The target was a DUF2267 domain-containing protein from a Planctomycetaceae bacterium.

Target sequence: MKATEIHERFAKAVGILVEEPGGIKDRLMIAFISQLSEIPVPVDLPEPFAAEFDSISFEIDSDGRRGDEGTVSKELKNISTDEASRIARRIYGLFLAMNNLQEFAVCT

Starting nanobody, numbered sequentially along the chain: QVQLQESGGGLVQPGGSLRLSCAASGTTVSRIVMGWYRQAPGKERELVASIDKDGYTNYAESVEGRFTISRDNVKNTLYLQMNSLKPEDTAMYYCRDLNSLSWGQGTQVTVSS

Predicted complex (target, then binder):
Amino acid sequence: MKATEIHERFAKAVGILVEEPGGIKDRLMIAFISQLSEIPVPVDLPEPFAAEFDSISFEIDSDGRRGDEGTVSKELKNISTDEASRIARRIYGLFLAMNNLQEFAVCT
Amino acid sequence: QVQLQESGGGLVQPGGSLRLSCAASGTTVSRIVMGWYRQAPGKERELVASIDKDGYTNYAESVEGRFTISRDNVKNTLYLQMNSLKPEDTAMYYCRDLNSLSWGQGTQVTVSS
Repeated sequence: MKATEIHERFAKAVGILVEEPGGIKDRLMIAFISQLSEIPVPVDLPEPFAAEFDSISFEIDSDGRRGDEGTVSKELKNISTDEASRIARRIYGLFLAMNNLQEFAVCT
Repeated sequence: QVQLQESGGGLVQPGGSLRLSCAASGTTVSRIVMGWYRQAPGKERELVASIDKDGYTNYAESVEGRFTISRDNVKNTLYLQMNSLKPEDTAMYYCRDLNSLSWGQGTQVTVSS
């Protein structure tokens, strides 16, 4: 999967986390299953970003193999809203880090 | 361009059934995450049901066991079978392509005695 597609999927995931109705767990589930779950693990990004994405994916989809709605929904039932918010913040942080890398690459 | 056309809403008595349809174009329902949302007057829009590309489904607690999301890949159409309808199910129902974030225009469901 191309880095530009991965970046676009993160942009849409952040959009869902900010704009979607409902609680943070529902927004996190939708963002992950619709935008991020098809990104290959291990992800083809520079190492600090690859490790962070792989860690985020494992927390939401602990089986690490499926990324399906049934598995993700089950995992999210077992965490607190505070934990879900922390994961959402990590997705946002990773998106910001990717923006800086991409801008740096274009500027050089 | 993704276009979503809902149909099948109407007036029904409590305990009745309706099937909502969402015809999609510009996308393939079998390759994306699709969902049904609803918005009652004066309330926030809420996710009712969703189905992923592998056929796994998720439901709001308020509708689980009564509503069934499904799709017809040949017709490229998403469905919501609504059984045992209650007055609190009264809302505008929206189809959504969750990958493109596109909305349909909605179809009204009214459950009234």

Every structure and binding outcome here came from computational prediction, and none was measured in the lab.

## Trial 1

Introduced into the starting nanobody, S50N/R96N/L101V produced a large loss in predicted binding. The binder's S50, in CDR2, had hydrogen-bonded to target E69, while in CDR3, R96 had formed a salt bridge with E20 and L101 had rested against I16. The variant could not be placed reliably on the target, so its contacts were unknown. Removing the charge opposite E20 may have contributed.

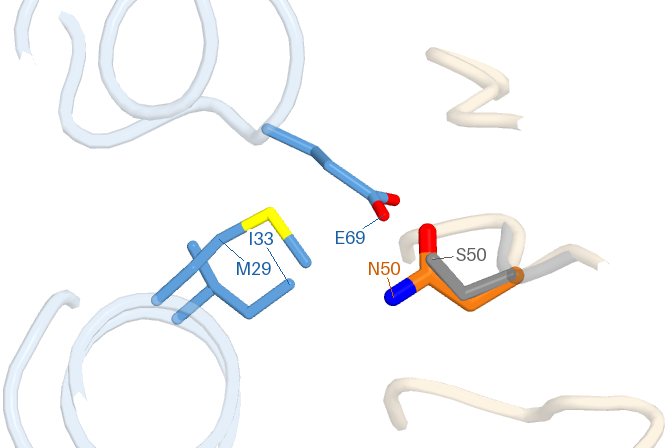
S50N, laid onto the earlier pose near target M29, I33 and E69, with the old side chain in gray, the new one in orange and target residues in blue. Only one of the repeated predictions is pictured each time, with dashes for its possible hydrogen bonds; the text goes by what most predictions agree on, which may be fewer bonds.

## Trial 2

With Y56R/T57D engineered into CDR2, the target was predicted to find the binder much the same partner. Binder position 56 traded an aromatic contact with target D68 for a hydrogen bond to the backbone of G67. T57 had only grazed E69, and its replacement made no lasting contact. The starting design stayed in place.

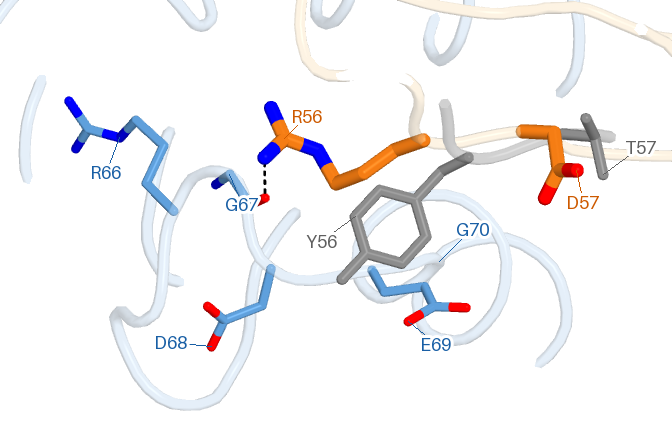
Y56R/T57D beside target R66 through G70.

## Trial 3

In predicted binding, D52T made the nanobody superior to the starting design. D52, in CDR2, had hydrogen-bonded to the backbone of target E69, but had also held a negative charge close to that glutamate. Threonine kept the close contact and hydrogen-bonded to E69, while the backbones of binder K53 and D54 gained bonds to it too. Relief of charge repulsion probably let the loop settle, and D52T was carried forward.

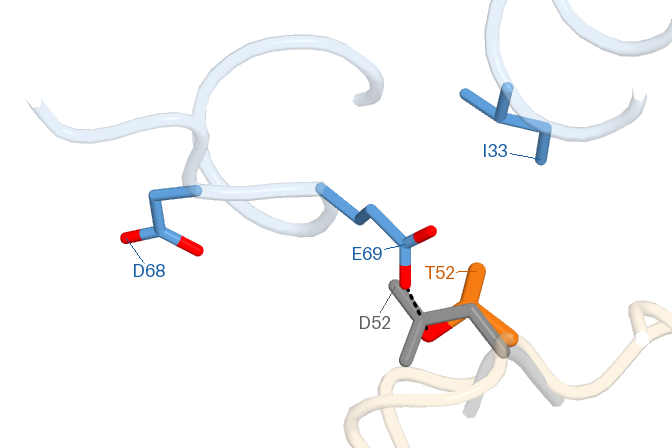
D52T with target I33, D68 and E69.

## Trial 4

As a result of V33T/D54N/Y56P, predicted affinity fell sharply. The binder's V33, in CDR1, had touched target I33 and S34, D54 had lain against E69, and Y56 by now covered G70, S73 and K74. No trustworthy complex emerged. Proline removes an aromatic surface and constrains the backbone, which may have outweighed any benefit from neutralizing D54.

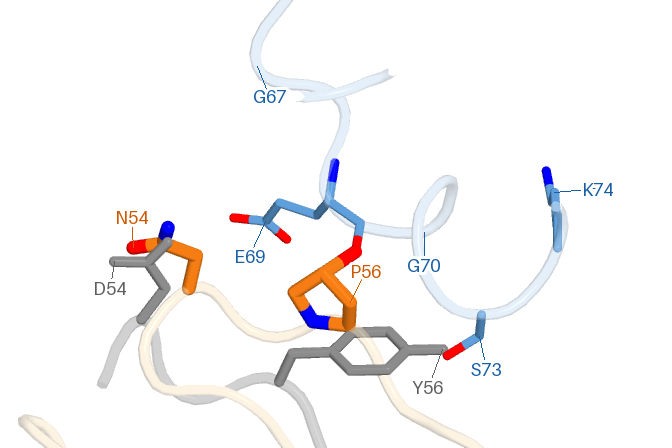
Y56P and D54N near target G67, E69, G70, S73 and K74.

## Trial 5

Adding V33Y/D54H/L101R to the best design so far produced a gain in predicted binding. The binder's larger Y33 reached target I30 as well as I33 and S34. H54 hydrogen-bonded to E69 without aspartate's repelling charge. R101 kept leucine's contact with I16 and added salt bridges to E19 and E20.

The pose also shifted, bringing framework R45 against target P21 and E64 into a salt bridge with K77, while binder Y37 let go of E20. Each substitution made chemical sense, but none could be credited separately. All three were kept.

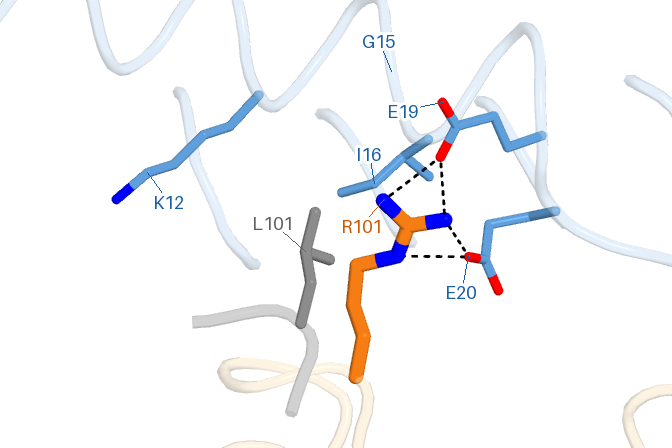
L101R among target K12, G15, I16, E19 and E20.

## Trial 6

With L98T in CDR3, the binder was predicted to be a looser partner. Threonine still touched target I30, as leucine had, and also reached I16, but binder R101 lost its hold on I16 and E20. A small polar side chain may have covered this hydrophobic patch less well, and leucine stayed.

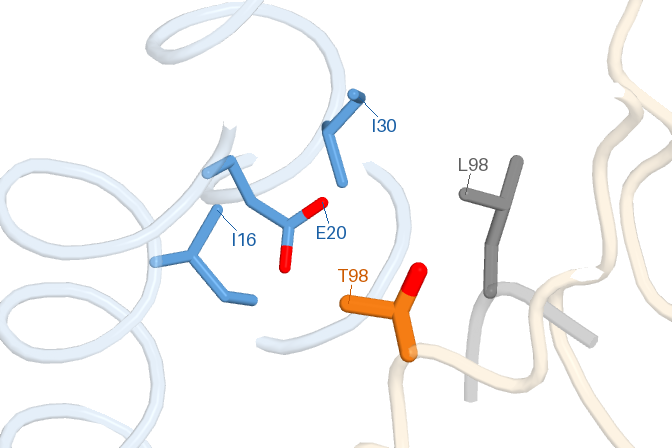
L98T near target I16, E20 and I30.

## Trial 7

N58H/L98F made the binder a stronger predicted partner than the best design so far. In CDR2, H58 preserved asparagine's contact with target M29 and hydrogen bond to S73, and extended to K77. F98 lay against both I30 and E20. Framework Y37 regained its bond to E20, although binder R101 gave up I16 and E20. The rings plausibly filled the interface more fully, and the pair was carried forward.

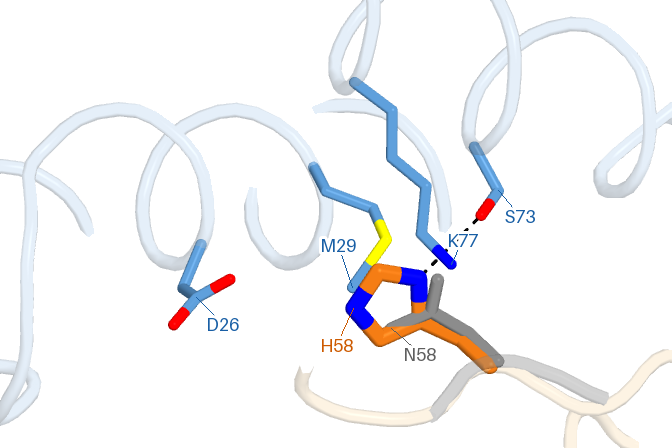
N58H with target D26, M29, S73 and K77.

## Trial 8

Following Y59F/R96G/R101G, predicted affinity dropped steeply. The binder's arginines had formed salt bridges, R96 with target E20 and R101 with E19, and neither glycine held a contact. Position 59 lost its backbone hydrogen bond to K77, and binder Y37 and F98 no longer nestled against E20. Leaving the glutamates without positive partners was a likely cause.

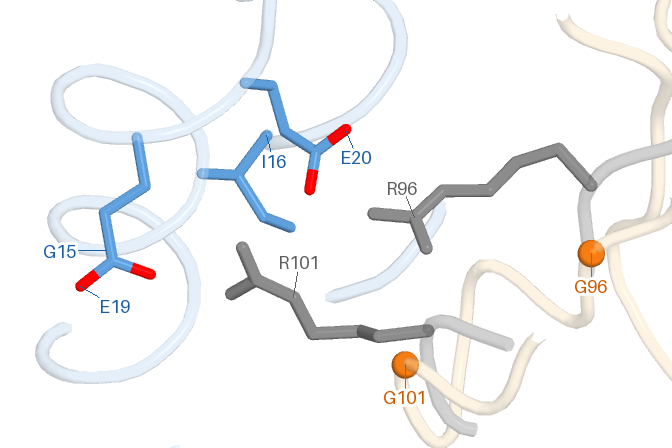
R101G and R96G opposite target G15, I16, E19 and E20.

## Trial 9

Introducing T52N/F98R brought a large loss in predicted binding. The binder's T52 had fitted against target E69, and F98 against E20 and I30. The variant's position was too uncertain to read contacts from. Arginine might seem a match for E20, but it would also put a charge beside the hydrophobic I30.

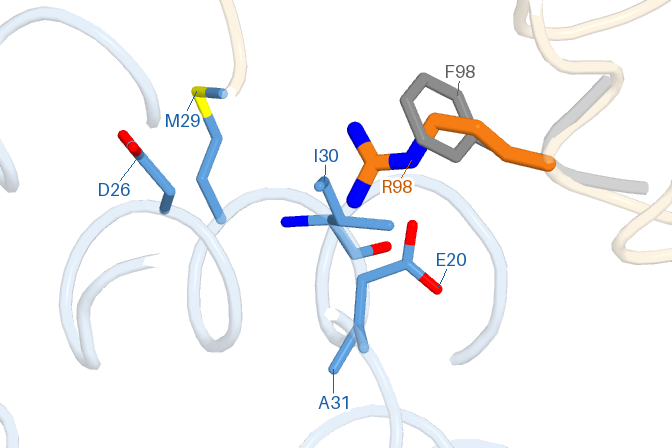
F98R, laid onto the earlier pose, near target E20, D26, M29, I30 and A31.

## Trial 10

With H58F/R96G built in, the target was expected to hold the binder more loosely. The binder's F58 still touched target M29, but it could not make histidine's hydrogen bond to S73 and no longer reached K77. G96 lost the salt bridge to E20, and binder Y37 parted from E20 and P21. Either substitution could have accounted for the decline.

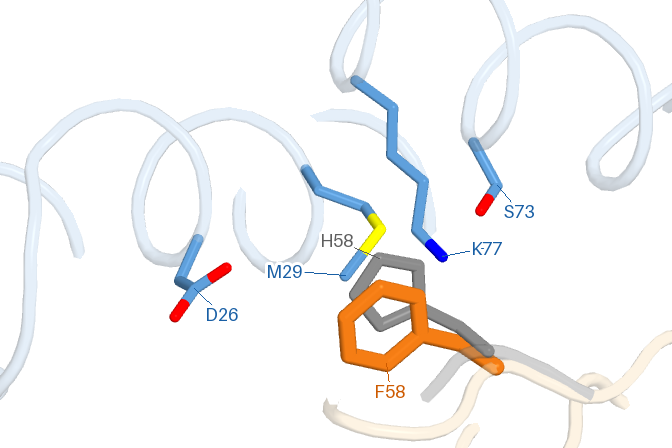
H58F near target D26, M29, S73 and K77.

## Trial 11

For predicted binding, Y33H/Y59L/R96K left the binder far inferior to the best design so far. Its H33 still met target I30, I33 and S34, and K96 still paired with E20. L59 lost the backbone bond to K77, and binder Y37 and F98 fitted less closely around E20. These modest changes did not fully explain so large a drop.

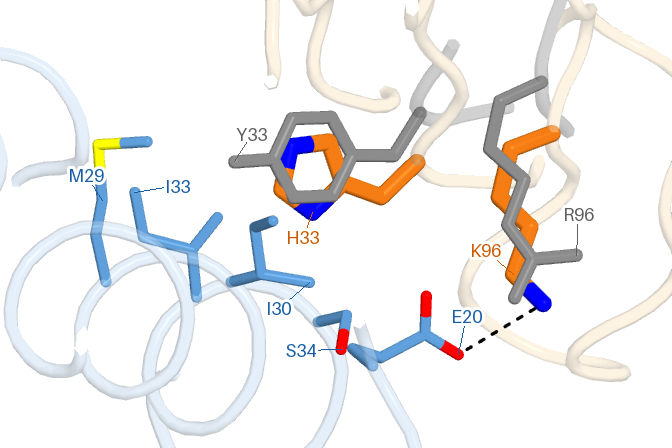
Y33H and R96K with target E20, M29, I30, I33 and S34.

## Trial 12

As a result of Y33L/K53H/Y56T, computed affinity decreased greatly. The binder's L33 kept target I30 and S34 but missed I33. H53 offered E38 a hydrogen bond where lysine had made a salt bridge. T56 touched only E69, whereas tyrosine had also covered G70 and S73. Lost surface and lost charge pairing probably added up.

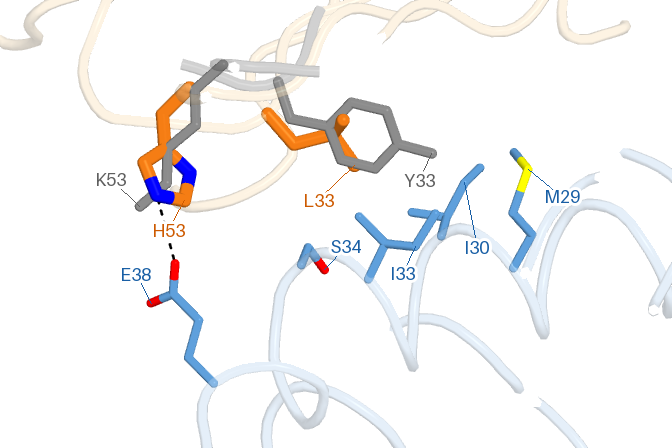
Y33L and K53H beside target M29, I30, I33, S34 and E38.

## Trial 13

Placed alone in the best design so far, K53Y produced a loss in predicted binding. The binder's lysine had formed a salt bridge with target E38, whereas tyrosine merely brushed I33, S34 and E69. This suggested that the positive charge mattered more here than added bulk.

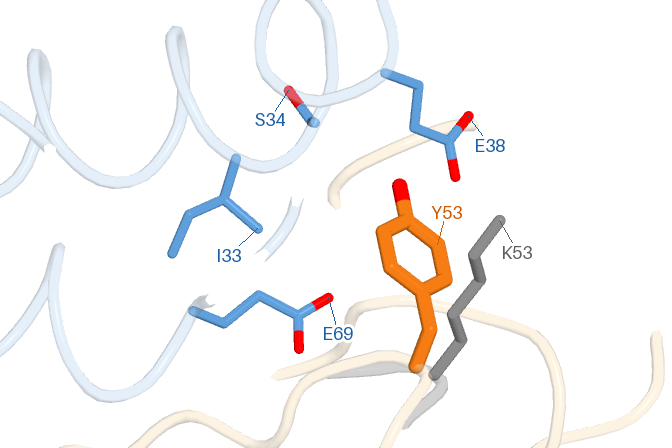
K53Y near target I33, S34, E38 and E69.

## Trial 14

Carrying F98D/R101Y, the binder was predicted to be a much looser partner. Its F98 had lain against target E20 and I30, and R101 had paired with E19. No dependable pose was found. An added acid and a lost arginine would both be expected to clash with the needs of this acidic stretch.

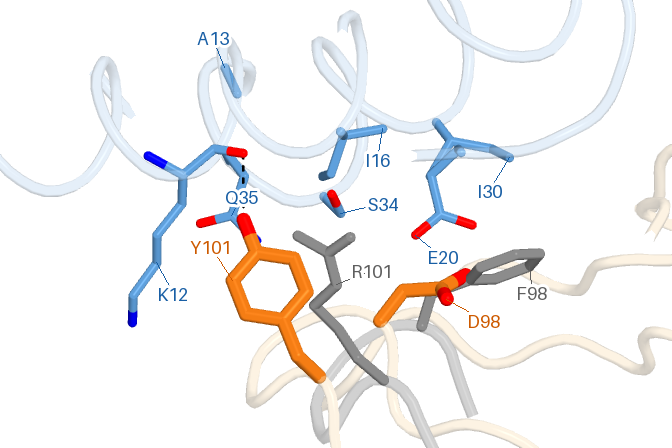
R101Y and F98D with target K12, I16, E20, I30 and S34.

## Trial 15

Y56F/R101D put the binder far below the best design so far in predicted binding. Without the hydroxyl, its F56 kept target E69 and G70 but lost S73. D101 no longer engaged E19, and framework Y37 and R45 came away from P21. Charge reversal near the target's glutamates seemed the likelier cause, though it was not tested alone.

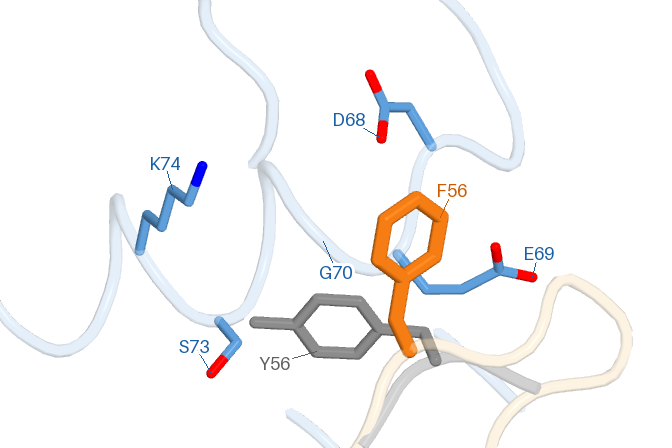
Y56F beside target D68, E69, G70, S73 and K74.

## Trial 16

After Y59S, predicted affinity roughly held. This CDR2 residue hydrogen-bonded to target K77 through its backbone, and serine did the same, so the tyrosine ring appeared dispensable. With no clear gain, Y59 was retained.

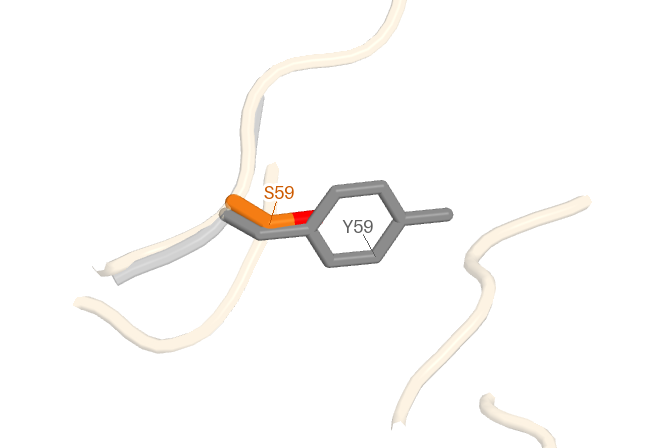
Y59S, with no target residue close enough to be drawn.

## Trial 17

Introduced together, Y33R/T52P/H54Y produced a large loss in predicted binding. The binder's Y33 had covered target I30, I33 and S34, while T52 and H54 had both met E69. The variant had no reliable placement. A charge against the isoleucines or a proline in CDR2 could each have been disruptive.

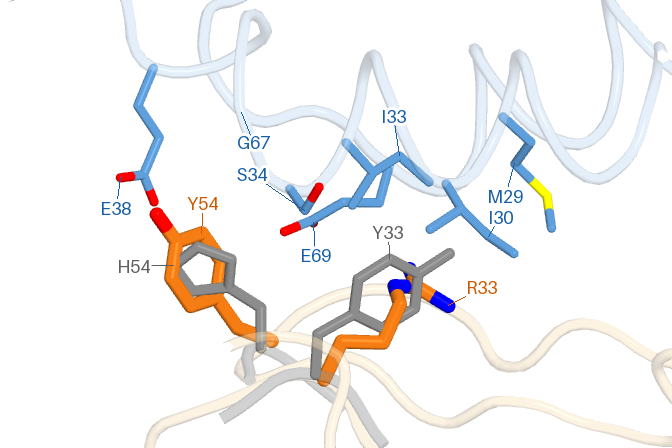
Y33R and H54Y, laid onto the earlier pose, near target I30, I33, S34, E38 and E69.

## Trial 18

With T52R alone, the target was predicted to find the binder a far looser partner. One might have expected a salt bridge with target E69, but the arginine left that residue and lay against I33. The site apparently had room for a compact side chain and not for a long one, even of complementary charge.

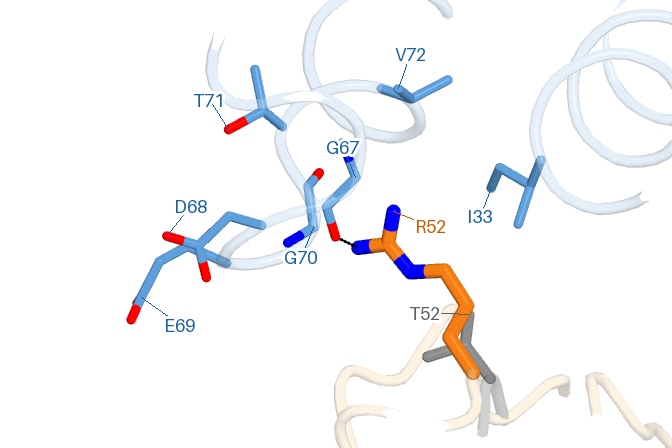
T52R with target I33 and G67 through V72.

## Trial 19

In modelled binding, Y56D/R96L made the binder inferior to the best design so far. Its D56 hydrogen-bonded to the backbone of target G70, but lost tyrosine's contact with S73 and brought a negative charge near D68 and E69. L96 gave up the salt bridge to E20, and binder Y37 also left that glutamate. Both substitutions probably worsened the charge match.

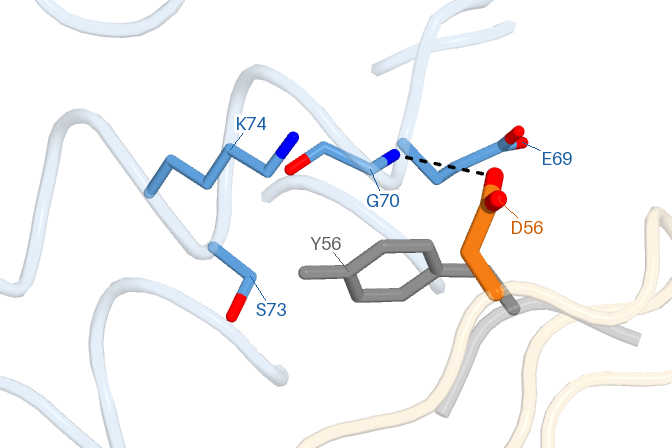
Y56D near target E69, G70, S73 and K74.

## The final design

The best design overall came from trial 7 and carried V33Y/D52T/D54H/N58H/L98F/L101R. Its predicted binding was far better than that of the start, although the modelled interface was only moderately confident.

Final sequence: QVQLQESGGGLVQPGGSLRLSCAASGTTVSRIYMGWYRQAPGKERELVASITKHGYTHYAESVEGRFTISRDNVKNTLYLQMNSLKPEDTAMYYCRDFNSRSWGQGTQVTVSS

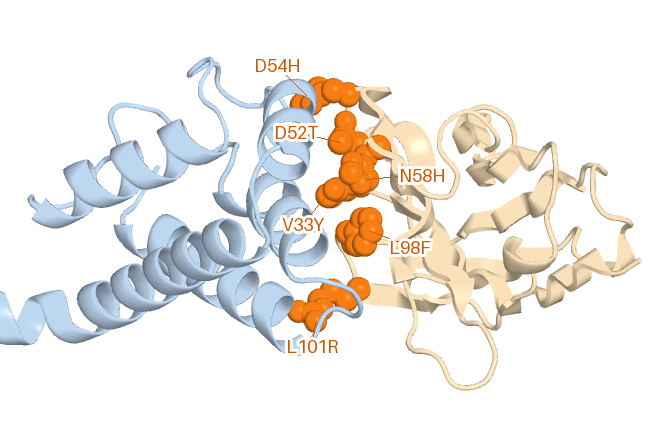
The final complex, with the target in pale blue, the binder in pale orange and the side chains that differ from the start as orange spheres.

## What this target wanted

The predictions favored positive binder side chains facing the target's glutamates: K53 opposite E38, R96 opposite E20 and R101 opposite E19. Only K53 was tested alone, but every variant that replaced R96 or R101 fared worse. Around target E69, they favored a compact, neutral threonine at binder position 52, the clearest single gain, alongside a hydrogen-bonding histidine at 54.

Rings carried the other main contacts: binder Y33 and F98 over the target's I30 patch, Y56 along E69, G70 and S73, and H58 between M29, S73 and K77. Framework Y37, R45 and W103 gathered around target P21, and binder E64 paired with K77. Position 59 tolerated serine.

The predictions argued against acids near target E19, E20, D68 and E69, against a long side chain at binder position 52, and against a small polar one at 98. Prolines in CDR2 and charges at 33 or 98 also looked unfavorable, though these appeared only in combination with other substitutions.